# Designing a minibinder against a DUF4304 protein

The target is a DUF4304 domain-containing protein from Microbacteriaceae, and the sequence here may be one domain of it. The binding site combines exposed strands, neighboring loops and a short helical stretch. All the structures and binding effects described below are computed, and none has been measured.

Target sequence: MTGLPEIPPDWFRWRLRRRGRNAPIVPDVPAQEIYAAVIKDVVSPALREQGLVGSGGRYSIKSETHWALLALQKSWYSDSAEVRFTVNLMVVRRDDWDELVREHPYYGKKPSAITTYRDPVRQVRIGELVDDFEDKWWRIFSGQDMDAVQSDLLGNLIDVGLPWLRSQVAETSAH

Starting binder, 75 residues: SEREMILARIRANPDLGEIFQQAYALFRERHPGEELDPEDFREALVEVTRDPLYDGEPMQFDPAALVEAFELYRQ

Here is the predicted structure of the unmutated complex.
């Protein structure tokens, strides 16, 4: 038996109820708000429980020797009716990163999991790890029940993404 | 207005703001001292985002609109 409280079915509506008595007719919850809530209330807590640090769709395995990053990335065309997003993963030794920045100053001091880099940065999208097709994107529509999306997302993050990050850190720890 | 649509998307998505800043940094590295050329900027955007299915979206936009939106975003 679980002791965890149930998630309220209409938790997004708390924001709308704070409007005055002249508030407009309440529309379906925008897809962007559902996405933000999935990150804040589901993804971030779950990844922190797994030992990662971060928030807002950007997370890392804390390491003195590696950058090991996981990021949710929204499609360019996401809007209030639909959000599409994927998961990016990357690992690079901090020493290798510092060398890359000397060669490519635009790379910056800290890598971003949503940017493309050269070897020896190891980068994949989650779809490359779980599907024959390299492209795995989740879609959130306005007013959507998020239970099915969040369950599939968490499974991919915890059972596929995190093991990959940990394995790449291990593989690149050998001189 | 394509410029206005792009700008609204950058403002709503911090990831895009980051990508545009990276593309600008790449442009300046490749073209030091040059004015921001729209086609070169779009090429830099494609390179830094690299996505054969979705993040190739910069090719769908008018290069001038991308530059105009970025210039407004930077203000």
């Amino acid at each position: 038996m679980t002791g965890l409280p149930e998630i309220p079915p209409d938790w997004f509506r708390w924001r709308l109820r704070r409007r005055g008595r002249n508030a407009p007719i309440v529309p379906d919850v925008p897809a962007q708000e559902i996405y933000a809530a999935v990150i804040k209330d589901v993804v971030s807590p779950a990844l922190r429980e797994q030992g990662l640090v971060g928030s807002g769709g950007r997370y890392s395995i804390k390491s003195e020797t590696h950058w090991a990053l996981l990021a949710l990335q929204k499609s360019w065309y996401s809007d209030s009716a639909e959000v599409r997003f994927t998961v990016n993963l990357m690992v690079v030794r901090r020493d290798d990163w510092d060398e890359l920045v000397r060669e490519h100053p635009y790379y910056g001091k800290k890598p971003s999991a949503i940017t493309t880099y050269r070897d020896p940065v190891r980068q994949v999208r989650i779809g490359e790890l779980v599907d024959d097709f390299e492209d795995k994107w989740w879609r959130i529509f306005s007013g959507q029940d998020m239970d099915a999306v969040q369950s599939d997302l968490l499974g991919n993050l915890i059972d596929v993404g995190l093991p990959w990050l940990r394995s790449q850190v291990a593989e690149t720890s050998a001189h | 207005s394509e410029r206005e649509m792009i700008l609204a998307r950058i403002r709503a998505n911090p990831d895009l703001g980051e990508i545009f800043q990276q593309a600008y940094a790449l442009f300046r590295e490749r073209h030091p001292g040059e004015e921001l050329d729209p086609e070169d900027f779009r090429e830099a955007l494609v390179e830094v985002t690299r996505d054969p299915l979705y993040d190739g979206e910069p090719m769908q936009f008018d290069p001038a609109a991308l530059v105009e939106a970025f210039e407004l975003y930077r203000q």

On the target, the strands supply R58, Q73, K74 and R125. One loop carries W76 and Y77, another runs from S112 to T116, and Y106 sits in the helical stretch. Each step is made from, and compared with, the best design so far.

## Helix 2 and the target's R58 and Y106

What does L26I do in the binder's helix 2, where the leucine rests against target Y106? Predicted affinity decreases. Isoleucine keeps no steady contact, and binder E29 loses its hydrogen bond to the Y106 backbone. Branching closer to the main chain probably gives the side chain the wrong shape to reach the ring.

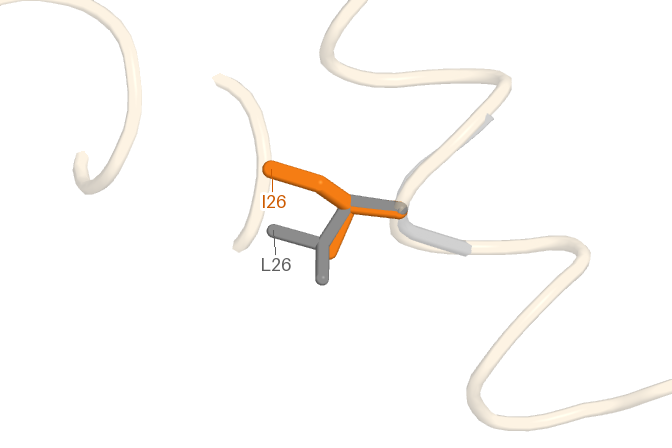
L26I, with the old binder laid onto the new pose and no target residue near enough to draw; close-ups show old side chains in gray, new ones in orange and target residues in blue. Dashes in these pictures mark polar contacts in a single prediction; some don't hold up in repeat predictions, and the text doesn't count them.

How do D15E and F61T fare together? Binder D15, in helix 2, forms a salt bridge with target R58 and touches I114, while the loop residue F61 lies against target W76. The pair is predicted to bind far worse, with no reliable bound arrangement. A longer acid or lost aromatic contact could be responsible; this step cannot separate them.

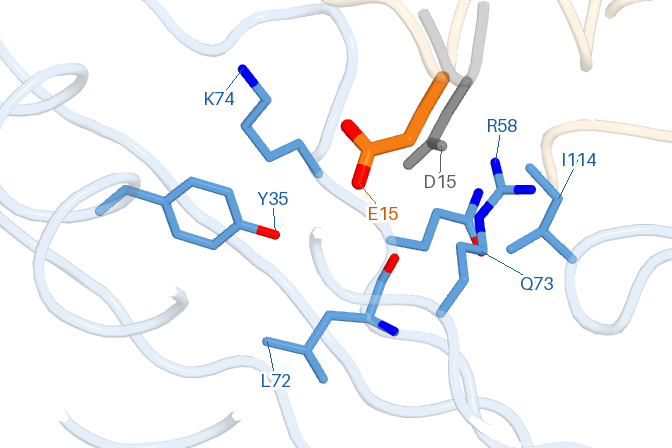
D15E among target Y35, R58, L72, Q73, K74 and I114.

Does G17A matter, at a helix 2 position with no steady target contact? It is predicted to strengthen binding, and is carried forward. Alanine makes no lasting contact either, but binder R50 now reaches target I114 and binder L66 reaches W76, while some other contacts fade. Alanine favors helices more than glycine does, so it may steady this one.

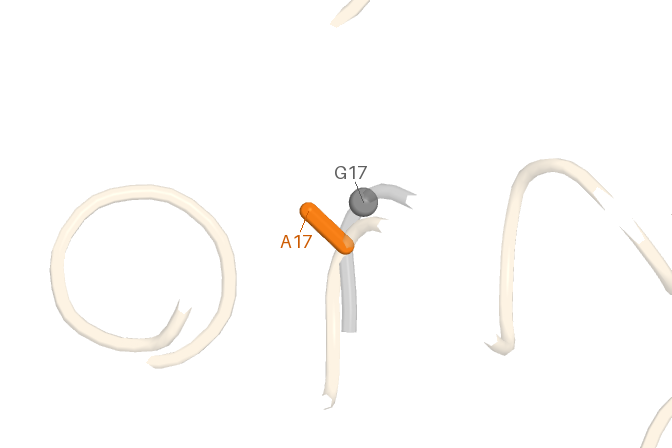
G17A, with no target residue close enough to draw.

## Helix 4, its flanking loops and the target's W76 and R125

What about L53Q, in helix 4, where the leucine has no consistent target partner? Predicted affinity stays about the same, and the substitution is not kept. Glutamine finds no partner either, and although binder R50 slips away from target I114 and T115, that appears to cost little.

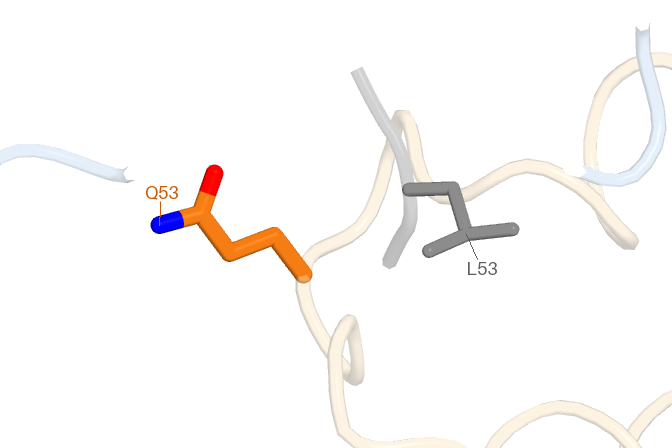
L53Q, with the old binder laid onto the new pose and no target residue close enough to draw.

What happens with R9K, R50L and F61L at once? Binder R9, in helix 1, touches target Y77, and F61 touches W76. R50, in the loop before helix 4, contacts target N88, I114 to T116 and Q123, and sits near the likewise positive R125. The trio is predicted to bind better and becomes the best design so far. K9 lies against W76 and hydrogen-bonds to the backbone of W76 and S78, L61 still touches W76, and L50 meets N88 and R125 while keeping a backbone bond to T116. Relief of charge repulsion is plausible, but no single substitution can take the credit.

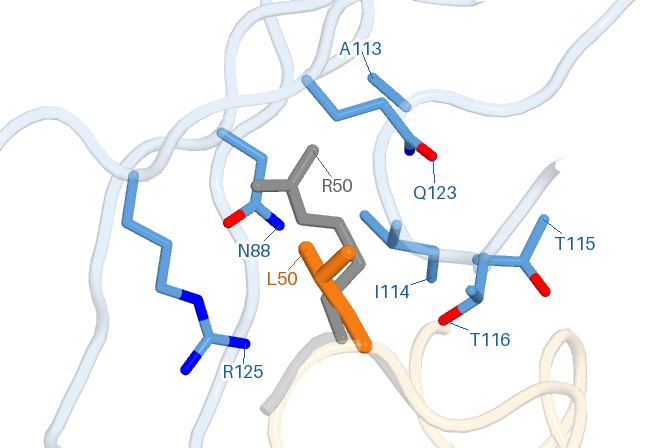
R50L beside target N88, A113 to T116, Q123 and R125.

What follows from D55N, which neutralizes the helix 4 aspartate paired with target R125? Predicted affinity decreases sharply, and the binder has no dependable pose. The salt bridge is necessarily given up, but that need not be the whole cause: the amide itself may suit this spot poorly.

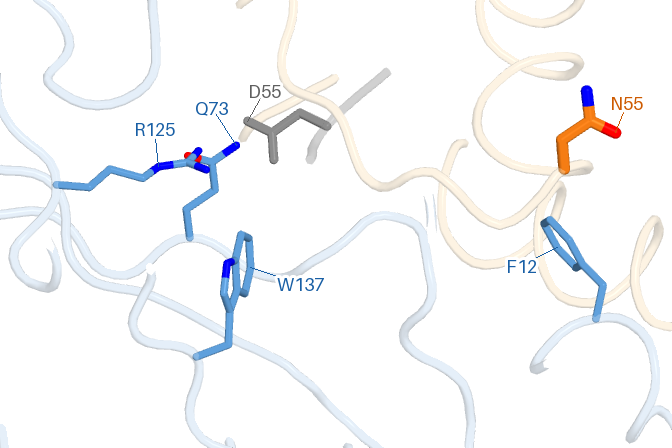
D55N, laid onto the earlier design's pose, with target F12, Q73, R125 and W137.

## The binder's contacts with W76 and Y106

How does the binder respond to K9S, L26H and E29N? K9 holds the target's W76 loop, L26 touches target Y106, and E29 touches P105 and hydrogen-bonds to the Y106 backbone. The combination is predicted to weaken binding greatly, and the pose shifts. S9 now meets target W11 and R15, H26 meets Y107, and N29 bonds to H104. Changing both ends of the interface together may let the binder slide.

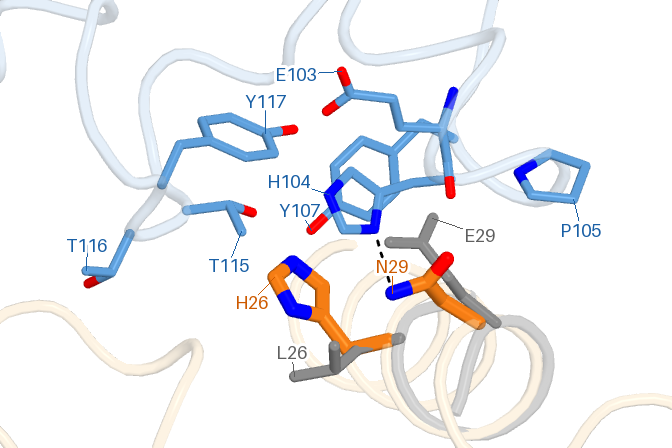
E29N and L26H, with the old binder laid onto the new pose, near target H104, P105, Y107 and T115 to Y117.

What if L16I is combined with L53Q? Binder L16, in helix 2, presses against target W76, while L53 has no steady contact. This design is predicted to bind much worse and has no convincing pose. Since L53Q changed little on an earlier design, suspicion falls on isoleucine's fit against the tryptophan, though L16I is not tested alone.

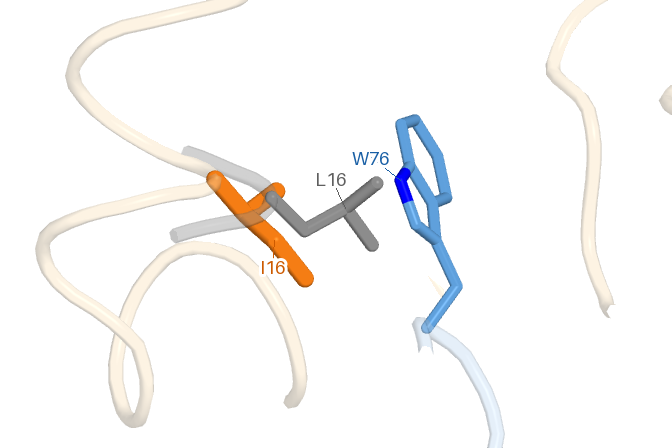
L16I next to target W76.

What do D55A and P58F do to helix 4? Binder D55 pairs with target R125, and P58 touches W76. Predicted affinity increases, and both substitutions are carried forward. A55 has no steady contact, F58 lies against W76, and binder L50 gains contacts with target I114 and T115, including a backbone hydrogen bond to I114. Phenylalanine may cover the tryptophan better, and removing proline may help the helix, but the effects are not separated. The D55 salt bridge is evidently dispensable in this combination, which leaves the D55N result only partly explained.

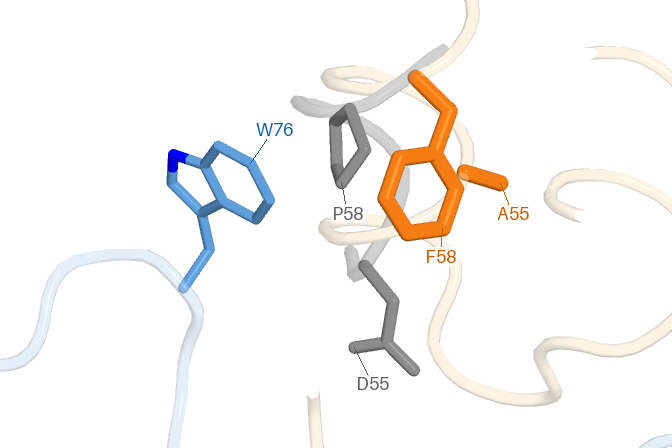
D55A and P58F with target W76, the old binder laid onto the new pose.

## Along the target's strands and the S112 to T116 loop

What does D15E do by itself? The binder's aspartate now pairs with target R58, touches Q73 and hydrogen-bonds to the K74 backbone. The substitution is predicted to be very harmful. Glutamate keeps the backbone bond and touches Q73, K74 and I114, but the salt bridge disappears. The charge is unchanged, so the extra carbon probably puts the acid out of position.

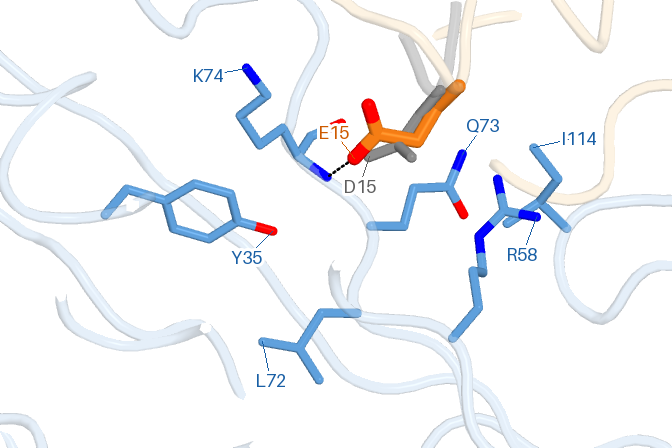
D15E surrounded by target Y35, R58, L72, Q73, K74 and I114.

How do Q22L and R28K play out in helix 2? Binder Q22 touches and hydrogen-bonds to target T115, whereas R28 has no regular partner. The pair is predicted to weaken binding. L22 still touches T115 but cannot make the hydrogen bond, and K28 has no steady contact, making position 22 the likelier cause.

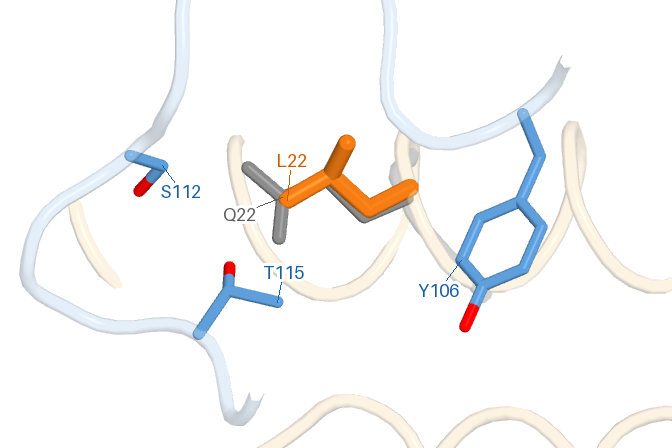
Q22L near target Y106, S112 and T115.

How does L53Q fare now that the binder's leucine touches target Y77 and W137? It is predicted to be harmless but no gain, and L53 stays. Glutamine keeps both contacts and adds a hydrogen bond to target S75, suggesting that this position accepts polar and nonpolar side chains of similar size.

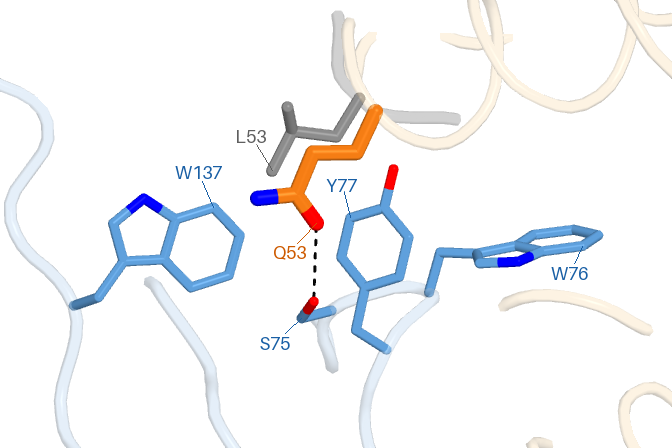
L53Q with target S75, W76, Y77 and W137.

What comes of N13E, L50E and E57A? Binder N13, in a loop, touches target K74. L50 lies against target N88, I114 and T115, and E57, in helix 4, touches W76 and hydrogen-bonds to Y77. Predicted affinity decreases steeply, and no trustworthy pose emerges. A charge beside I114 could be costly, as could trimming E57, but the blame cannot be assigned.

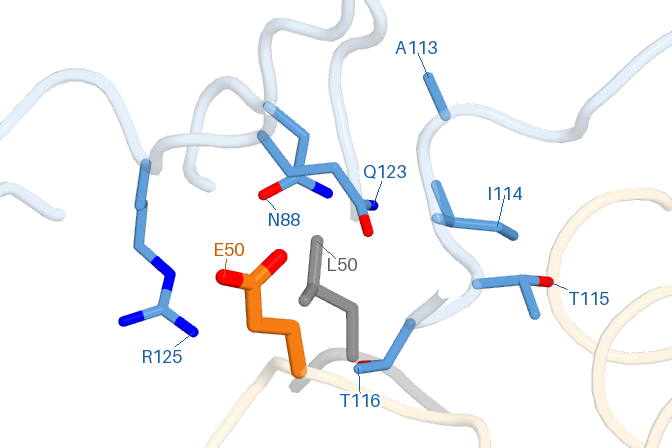
L50E beside target N88, A113 to T116, Q123 and R125.

And E18Q, V48S and E57N? Binder E18, in helix 2, pairs with target R58, hydrogen-bonds to S112 and touches I114. V48, in helix 3, shares a backbone bond with target T116, and E57 contacts W76 and Y77. Predicted binding is essentially unchanged, and the set is not kept. Q18 hydrogen-bonds to R58 and S112, S48 keeps the backbone bond, and N57 bonds to W76 and Y77, although binder L50 loses its hold on I114. Preserved hydrogen bonding may make up for the missing charges.

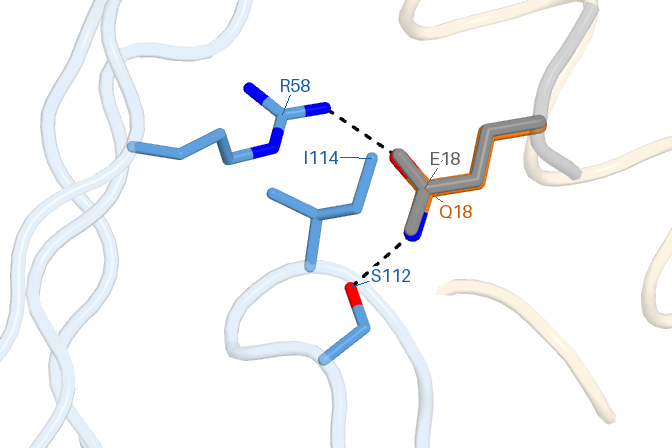
E18Q with target R58, S112 and I114.

What does Q22L do alone, replacing the glutamine that bonds to target T115? The design is predicted to bind worse. Leucine again touches T115 without a hydrogen bond, so R28K is not needed to explain the earlier decline. The threonine seems to prefer a polar neighbor.

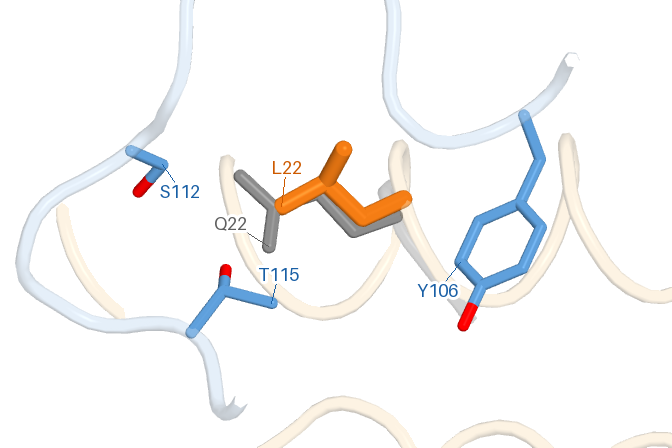
Q22L alongside target Y106, S112 and T115.

What happens with E18A, which trims the side chain contacting target R58, S112 and I114? It is predicted to weaken binding severely, leaving no reliable pose. Since glutamine was tolerated in combination, reach and hydrogen bonding probably matter more here than charge.

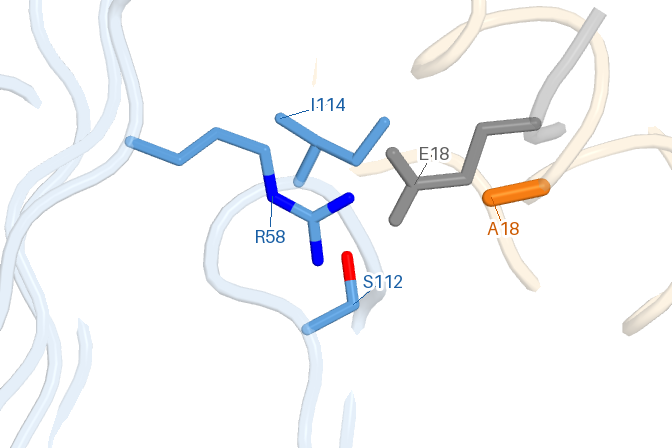
E18A facing target R58, S112 and I114.

How does D15L fare, putting leucine in place of the aspartate that engages target R58, Q73 and K74? It is predicted to bind far worse, and the binder finds no dependable placement. Leucine can supply neither the salt bridge nor a side-chain hydrogen bond. Together with D15E, this suggests that both length and polarity count.

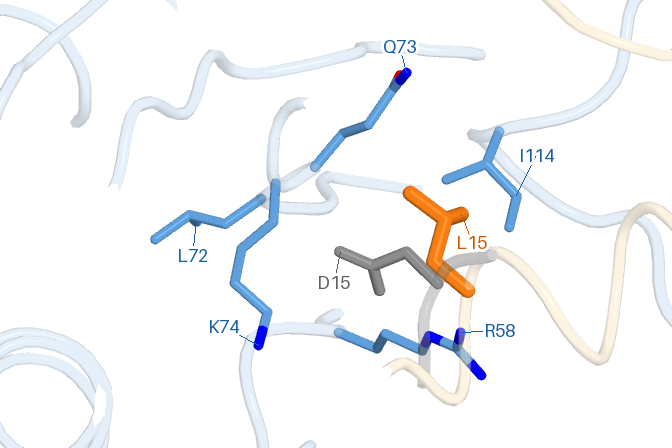
D15L among target R58, L72, Q73, K74 and I114.

## The whole interface

The best design overall carries R9K, G17A, R50L, D55A, P58F and F61L. It is predicted to bind far better than the starting design, with a confidently modelled interface.

Its sequence: SEREMILAKIRANPDLAEIFQQAYALFRERHPGEELDPEDFREALVEVTLDPLYAGEFMQLDPAALVEAFELYRQ

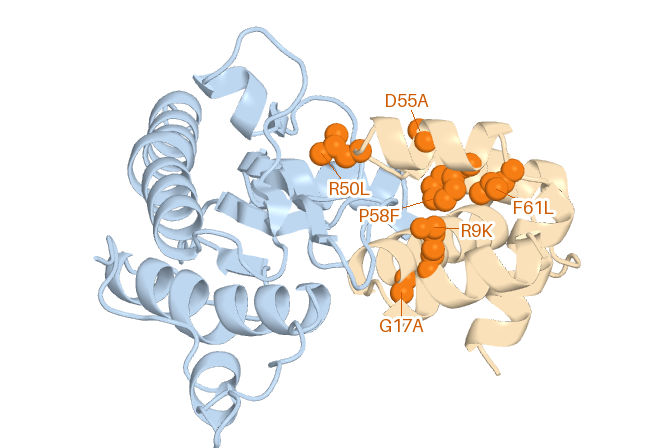
The final complex, with the target in pale blue, the binder in pale orange and the side chains that differ from the start as orange spheres.

The predictions favor a precise polar match at target R58: aspartate at binder position 15, and a long hydrogen-bonding side chain, glutamate or perhaps glutamine, at 18. Along the same helix they favor alanine at 17, glutamine at 22 for target T115, and leucine at 26 for Y106.

Around target W76, the favored design gathers binder K9, L16, F58 and L61, largely through nonpolar contact, with E57 bonding to Y77. Binder residues 48 to 50 hold the target's I114 to T116 loop through backbone hydrogen bonds, with leucine at 50, and binder D51 pairs with target R125. Support for these side chains comes from combined substitutions or modelled contacts, so it is less certain. Position 53 appears flexible.

The predictions argue against lengthening D15 or making it nonpolar, shortening E18 to alanine, and placing leucine at 22, isoleucine at 26 or asparagine at 55. Isoleucine at 16 and glutamate at 50 are also suspect, though neither is tested alone.